The target was a sugar-phosphatase from Capnocytophaga. Its binding site spanned helices, strands and adjoining loops, with a mix of aromatic, aliphatic and charged side chains.

Target sequence: MIKLIVSDMDGTLLNKNHELPKEFMQVFDLLQERKIYFCVASGRQYLSLLYYFEPIKNQIGFISENGAFVQINGKVVYESSIIPYHINQVLALWEKFPQLAIGLCGKEATYLLPTTPYAEEQVNIYHTKVVNIKDFSQIEDTIFQMTLFDPIGAKNHSFPTFSKLSQEGLKVTLSGVNWIDITNEGVNKGIAVNALQKELTISPEQTMVFGDYMNDLEMLRRATYSYAMKNAEPEVKEVASYVTEEDNDNNGVLKTIIEKLKISLVS

Starting nanobody (VHH) sequence: EVQLVESGGGLVQPGGSLTLSCAASGFTVSNTNMAWYRQAPGKKRELVAFILRDGITKYMDSVKGRFTISRDNAKNSVYLQMNSLRAEDTAVYYCAAVLPGIYEESWGQGTLVTVSS

Computed backbone of the complex, before any changes:
Amino acid sequence: MIKLIVSDMDGTLLNKNHELPKEFMQVFDLLQERKIYFCVASGRQYLSLLYYFEPIKNQIGFISENGAFVQINGKVVYESSIIPYHINQVLALWEKFPQLAIGLCGKEATYLLPTTPYAEEQVNIYHTKVVNIKDFSQIEDTIFQMTLFDPIGAKNHSFPTFSKLSQEGLKVTLSGVNWIDITNEGVNKGIAVNALQKELTISPEQTMVFGDYMNDLEMLRRATYSYAMKNAEPEVKEVASYVTEEDNDNNGVLKTIIEKLKISLVS
Amino acid sequence: EVQLVESGGGLVQPGGSLTLSCAASGFTVSNTNMAWYRQAPGKKRELVAFILRDGITKYMDSVKGRFTISRDNAKNSVYLQMNSLRAEDTAVYYCAAVLPGIYEESWGQGTLVTVSS
């Protein structure tokens, strides 16, 4: 019996326009009636997921920042916070690059240290909520990620310097042309699913998972009912036990849930 | 299939006005952060103005008080009203769309504004 469903967001639950299927709330309510937990998983910040789910945030699970933060029904299950020692290592490197913005990404906001006006405005455009701070001691939030904006372009300017932090227990990712993200090493969606399973006393045989991309591989390995999306990368299809009949633009996730659980929708 | 189409560029005398339009398709402008950028010949592309999905607007200092960004959700469009134009405003103007929390943007092809006496 399925008791936990975890779905990736982009390329999986969301269509190409980053929209939820219109049937989502109807299916979600039926899952709640059956006492089946539903959780979304994403590389996105928790705040970005709240754009979709604010009204039900205490009834749904979140795996945000690729597994660095895990919450189910309003209860925090797992956090992989960046410790002050590592924050200071990143800041020391950042001081060598006067045009770079640096933000500390938490549950409630991205906390932006002083930077150039241009870089500040760029962070405001790409981040959901930005709070200006003078130093990180002012933060009373848990910090899961640090982000850097490099107006010159990160790959050949700042990234070679910051990538050396991978030797210190951090994962440094070139996340866009001008963007570097820094998280704790070892964070992934699979560890997050394991944390949910332990918290809820739910086995892999009671777990259904959907994914489409390489950052979903660890998550797919944690469920007996593992689904690669029709649009998924070939390697993802090899790891998953099943492939959905429809892609993300044709509501593949919800159609698969409806069929597997024999749910009847009110027309 | 996101598409942004800029229009309204042209030749104008110093002190004149133009309205740039950006028609969006394949997404809803009210769900994104929208921005105008410009690029003068031989210069780097620079941010001019933006409007966040919650309606907050911001302008670079050199255009503040002269330019106004606005959004028409019914027409799925964004506008840049440019007043008191100066020679240094001469550039190709680009509309951009950004989904908050994603480091990806969509760009239009640009529209040329020439300010010349």

All structures and outcomes were computed predictions, not laboratory measurements. Mutations were made only in the binder, and numbering is sequential along each chain, not by an antibody scheme.

## Design 1

The binder with Gly26→Ser/Tyr103→Val was predicted to bind far less avidly than the starting design, and had no reliable pose. Gly26 in CDR1 had made a backbone hydrogen bond to target Asn17. Tyr103 in CDR3 had packed against target Tyr126, Ser175, Trp179 and Asp181 and hydrogen-bonded to His127, Thr147 and Asp181. Valine lacks the reach and hydroxyl for that role.

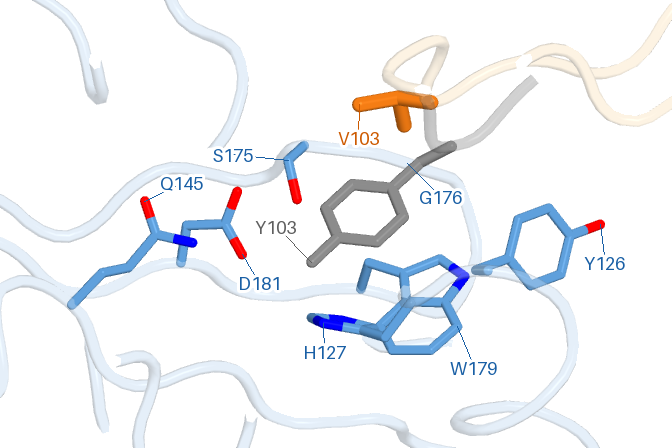
Tyr103→Val, with the old side chain gray, the new one orange, and target residues including Tyr126, Trp179 and Asp181 blue. Only one of the repeated predictions is pictured each time, with dashes for its possible hydrogen bonds; the text counts only contacts that most of the models share.

## Design 2

With Phe50→Lys/Tyr103→Trp, predicted binding fell sharply, and the binder could not be placed with confidence. Phe50 in CDR2 had rested against target Glu121 and Ile125. Lysine removed that ring, while tryptophan may have been too bulky for the Tyr103 site and lacked its hydroxyl.

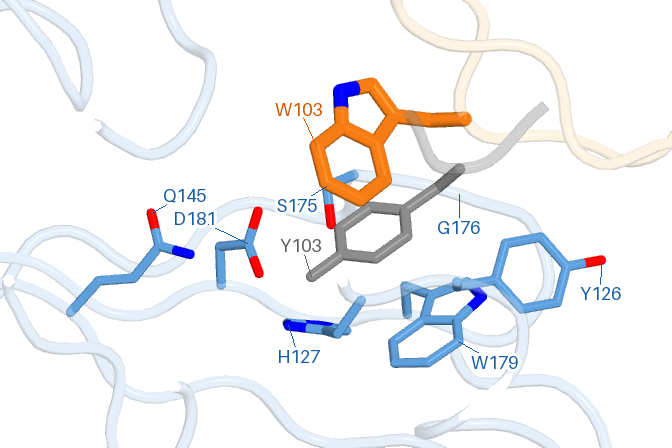
Tyr103→Trp, overlaid on the earlier pose, near target Tyr126, His127 and Trp179.

## Design 3

After Phe50→Arg/Pro100→Tyr, the complex was expected to form far less readily, and no dependable pose emerged. Pro100 had only grazed target Ser48, Tyr126 and Thr128, but its rigidity may have shaped CDR3. Arginine also put a charge where the Phe50 ring had met hydrophobic target Ile125.

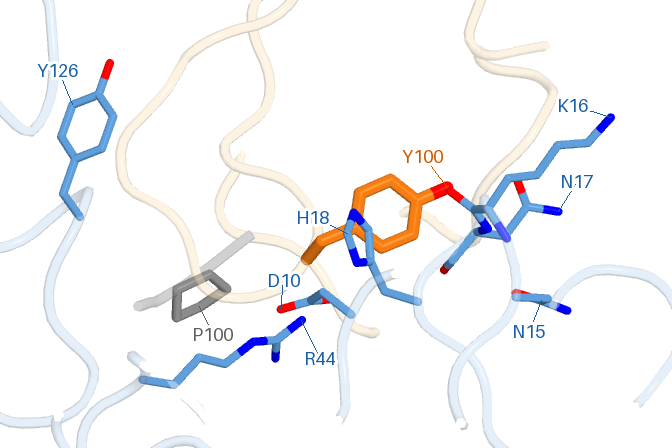
Pro100→Tyr, overlaid on the earlier pose, near target His18, Arg44 and Tyr126.

## Design 4

The binder with Asn31→Ser/Ile102→Glu was predicted to bind far less avidly than the running best, with its placement uncertain. Asn31 in CDR1 had packed against and hydrogen-bonded to target Tyr51, which serine might not reach. Ile102 in CDR3 had lain against target Arg44, and offering that arginine an opposite charge did not rescue the pair.

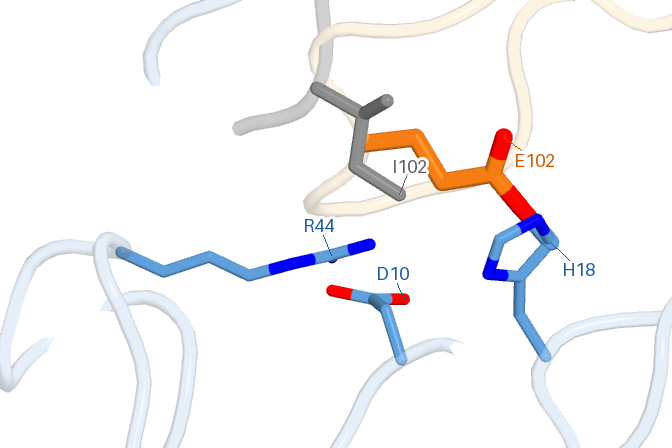
Ile102→Glu beside target Asp10, His18 and Arg44.

## Design 5

With Gly101→Glu/Tyr103→Phe, computed binding dropped steeply, leaving no trustworthy pose. Gly101 in CDR3 had hydrogen-bonded backbone to backbone with target Tyr126, a close approach that a side chain could disturb. Phenylalanine kept the ring at binder position 103 but lost its hydrogen-bonding hydroxyl. Either change could have been responsible.

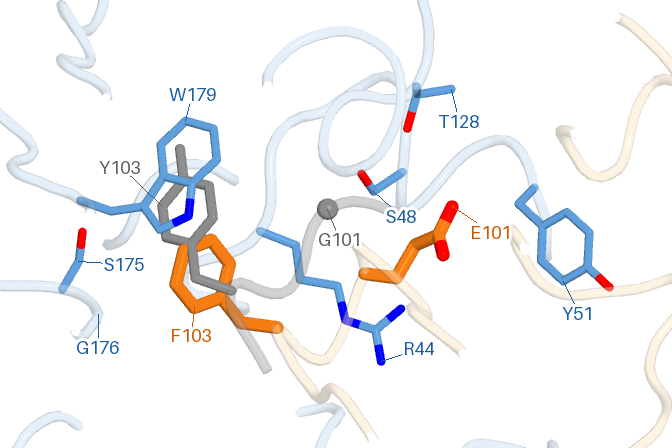
Gly101→Glu/Tyr103→Phe, overlaid on the earlier pose, near target Arg44, Ser48 and Trp179.

## Design 6

After Arg53→Ile/Ile102→Gln, the complex was predicted to form far less readily, and its geometry was unresolved. Arg53 in CDR2 had leaned on target Tyr51, a contact that the shorter, branched isoleucine might lose. Glutamine simultaneously replaced the nonpolar side chain against target Arg44.

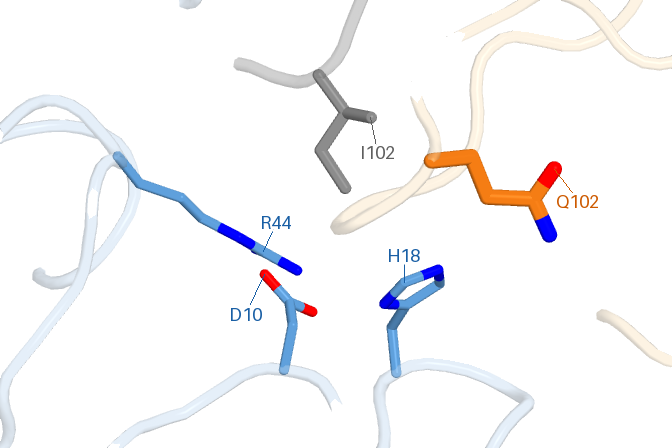
Ile102→Gln, overlaid on the earlier pose, beside target Asp10, His18 and Arg44.

## Design 7

The binder with Leu99→Val/Tyr103→Val was expected to bind far less avidly than the running best, and lacked a reliable pose. Both mutations shortened CDR3 side chains, plausibly withdrawing Leu99's packing on target His18 along with Tyr103's extensive network.

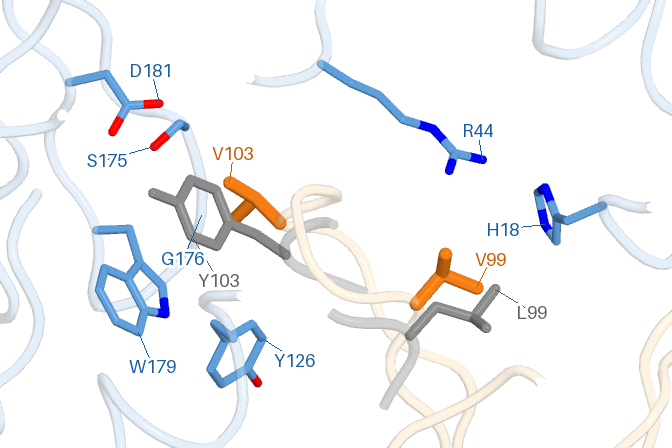
Leu99→Val/Tyr103→Val near target His18, Tyr126 and Trp179.

## Design 8

With Leu52→Ile/Leu99→Ile, predicted binding went down. Leu52 in CDR2 had brushed target Asn124 and Ile125, whereas isoleucine brushed only Asn124. Binder Ile99 still met target His18, but binder Lys58 lost its packing against target Glu121. Branching nearer the backbone may have shifted the fit, although these small contact changes did not clearly explain the decline.

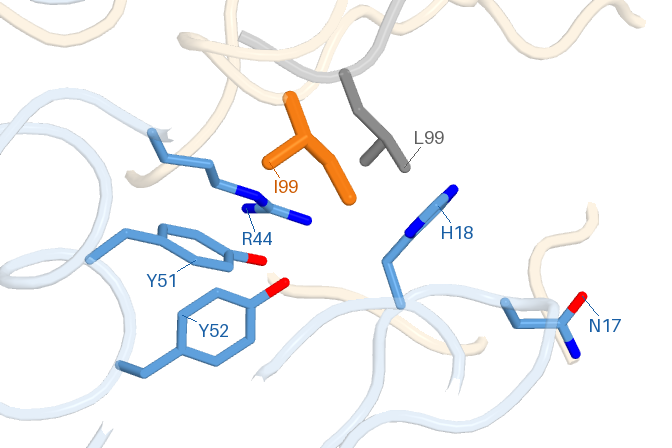
Leu99→Ile near target Asn17, His18 and Arg44.

## Design 9

After Leu99→Phe/Ile102→Gln, the complex was predicted to form more readily, and this design became the running best. Phe99 kept the contact with target His18, presumably offering the imidazole a broader surface. Gln102 still packed against target Arg44 and added a hydrogen bond to His18, while binder framework residue Met60 gained contact with target Tyr118. Neither mutation could be credited alone.

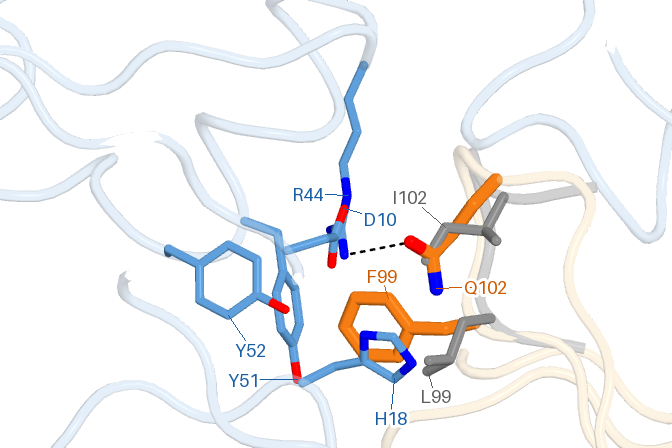
Leu99→Phe/Ile102→Gln near target Asp10, His18 and Arg44.

## Design 10

The binder with Asn33→Ile/Phe99→Tyr was predicted to bind far less avidly than the new running best, and could not be positioned reliably. Asn33 in CDR1 had hydrogen-bonded to the backbone of target Ile125, which an isoleucine side chain cannot do. Tyrosine added a hydroxyl to the ring against target His18, with an unknown separate effect.

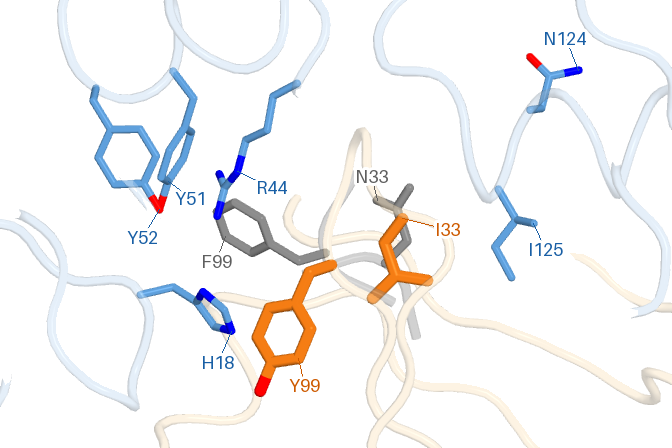
Asn33→Ile/Phe99→Tyr near target His18, Asn124 and Ile125.

## Design 11

With Gly26→Arg/Phe50→Tyr, computed binding went up, and both mutations were carried forward. Tyr50 preserved the ring's packing against target Glu121, Asn124 and Ile125 and added hydrogen bonds to the first two, apparently suiting this partly polar helix. Arg26 made a backbone hydrogen bond to target Asn17, which Gly26 had only skimmed in design 9. Binder Met60 lost its contact with target Tyr118.

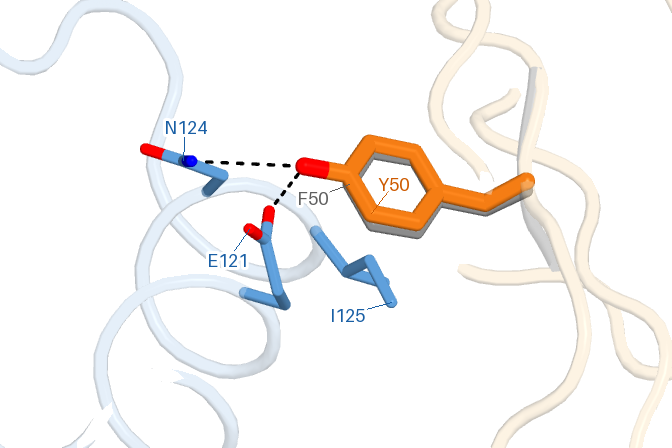
Phe50→Tyr beside target Glu121, Asn124 and Ile125.

## Design 12

After Asn33→Thr/Gly101→Gln, the complex was expected to form far less readily, with no credible pose. Both original residues had hydrogen-bonded to the target backbone, at Ile125 and Tyr126 respectively. Threonine may have been too short to keep the first bond, and glutamine may have crowded the second.

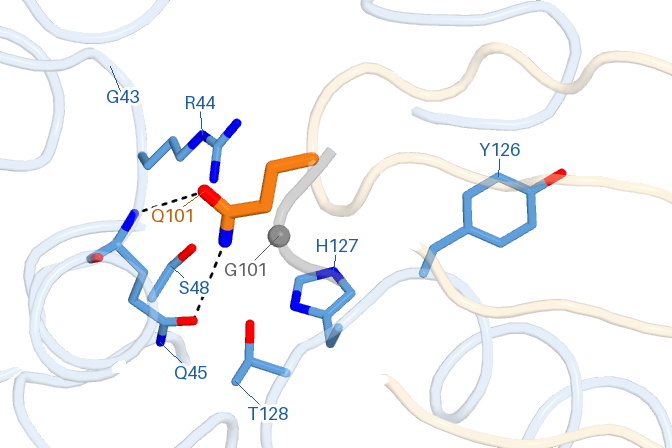
Gly101→Gln near target Arg44, Ser48 and Tyr126.

## Design 13

The binder with Ala35→Val/Gly101→Lys was predicted to bind far less avidly than the running best, and its placement was uncertain. Ala35 in CDR1 had only lightly touched target Ile125. Valine added bulk there, while lysine may have disrupted the backbone pairing of binder position 101 with target Tyr126.

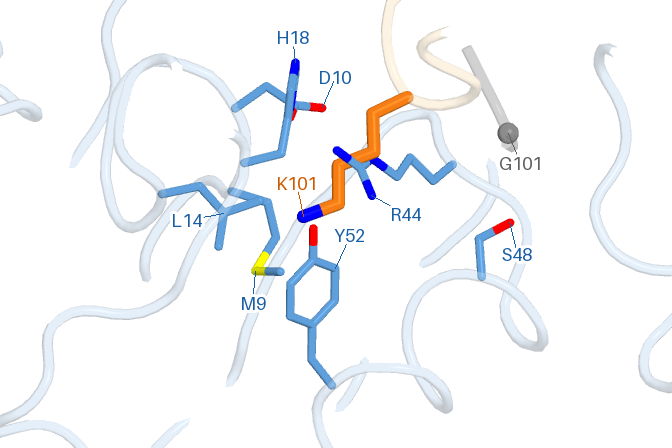
Gly101→Lys, overlaid on the earlier pose, near target Asp10, His18 and Arg44.

## Design 14

With Arg26→Gly/Tyr103→Ile, predicted binding fell sharply. Ile103 still packed against target Tyr126, Ser175 and Trp179, but the hydrogen bonds to His127, Thr147 and Asp181 disappeared, suggesting that packing alone was insufficient. Binder position 26 also lost its bond to target Asn17, and binder Gln102 its bond to target His18. New packing of binder Glu105 on target Tyr126 did not compensate.

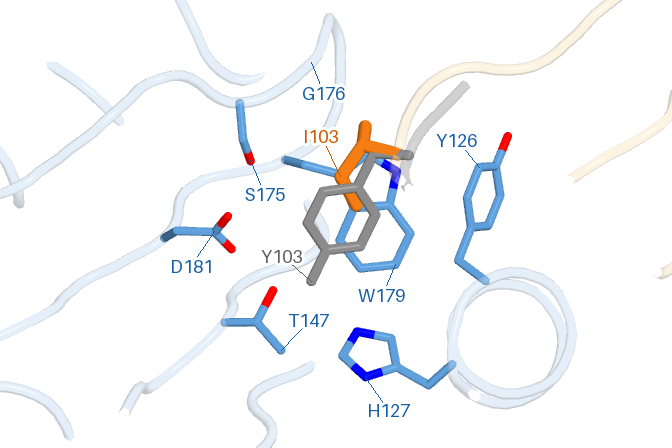
Tyr103→Ile near target His127, Thr147, Trp179 and Asp181.

## Design 15

After Arg26→Phe/Gln102→Asp, the complex was predicted to form about as readily, and design 11 remained the running best. Phe26 kept the backbone hydrogen bond to target Asn17. Gln102 had hydrogen-bonded to target Asp10 and His18 and packed against Arg44, whereas aspartate merely grazed His18 and Tyr126. The contacts did not explain why this loss was tolerated.

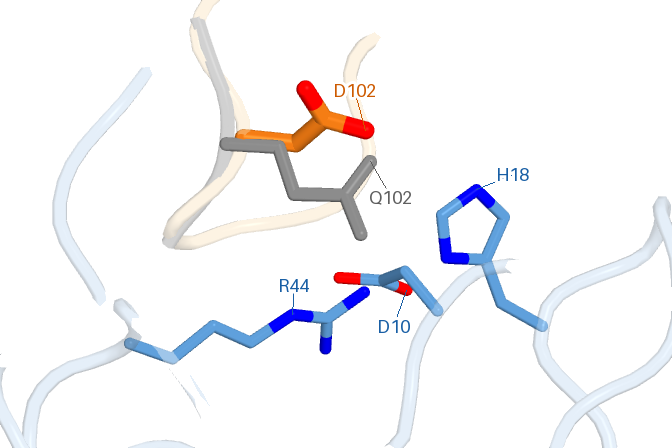
Gln102→Asp beside target Asp10, His18 and Arg44.

## Design 16

The binder with Arg26→Gly/Gln102→Ile was predicted to bind more avidly than the running best, and replaced it. Both mutations restored starting residues. Gly26 held the backbone hydrogen bond to target Asn17 without a side chain. Ile102 gave up glutamine's hydrogen bonds but packed against both target His18 and Arg44, suggesting that nonpolar contact served well there.

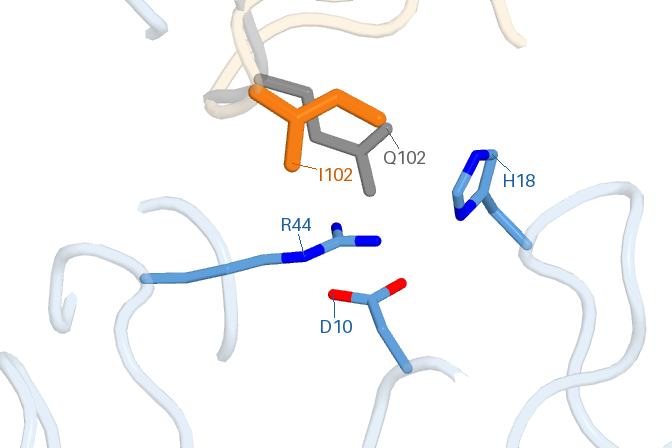
Gln102→Ile beside target Asp10, His18 and Arg44.

## What the predictions favored

Design 16 was the best overall. It differed from the start only by Phe50→Tyr/Leu99→Phe, yet its predicted binding was far better and its interface was modelled with confidence.

Final sequence: EVQLVESGGGLVQPGGSLTLSCAASGFTVSNTNMAWYRQAPGKKRELVAYILRDGITKYMDSVKGRFTISRDNAKNSVYLQMNSLRAEDTAVYYCAAVFPGIYEESWGQGTLVTVSS

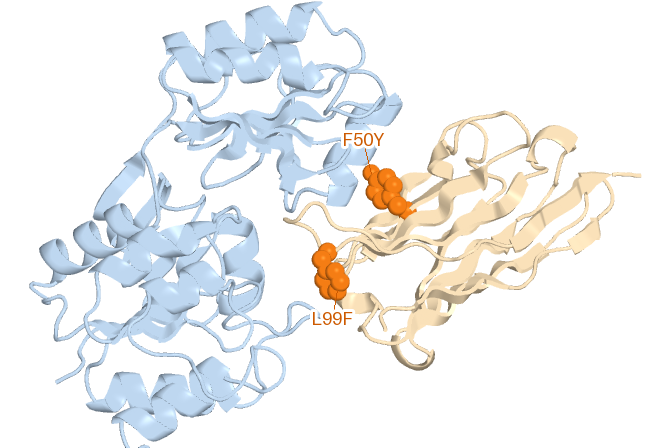
The final complex, with the target pale blue, the binder pale orange and the side chains that differ from the start as orange spheres.

The predictions favored a CDR3 with tyrosine at 103, its ring against target Tyr126, Ser175 and Trp179 and its hydrogen bonds reaching His127, Thr147 and Asp181. They also favored glycine at binder position 101 for backbone pairing with target Tyr126, phenylalanine at 99 against target His18, and isoleucine at 102 against target His18 and Arg44. In CDR2, tyrosine at 50 supplied both packing and hydrogen bonds along the target helix bearing Glu121 and Asn124. Binder Asn33 bonded to the target backbone at Ile125, and binder Asn31 and Arg53 engaged target Tyr51. Binder positions 26 and 102 accepted several side chains.

Because mutations came in pairs, individual penalties remained inferences. The predictions argued most consistently against replacing binder Tyr103, even with another aromatic, adding a side chain at Gly101, substituting Asn33, or placing a positive charge at position 50.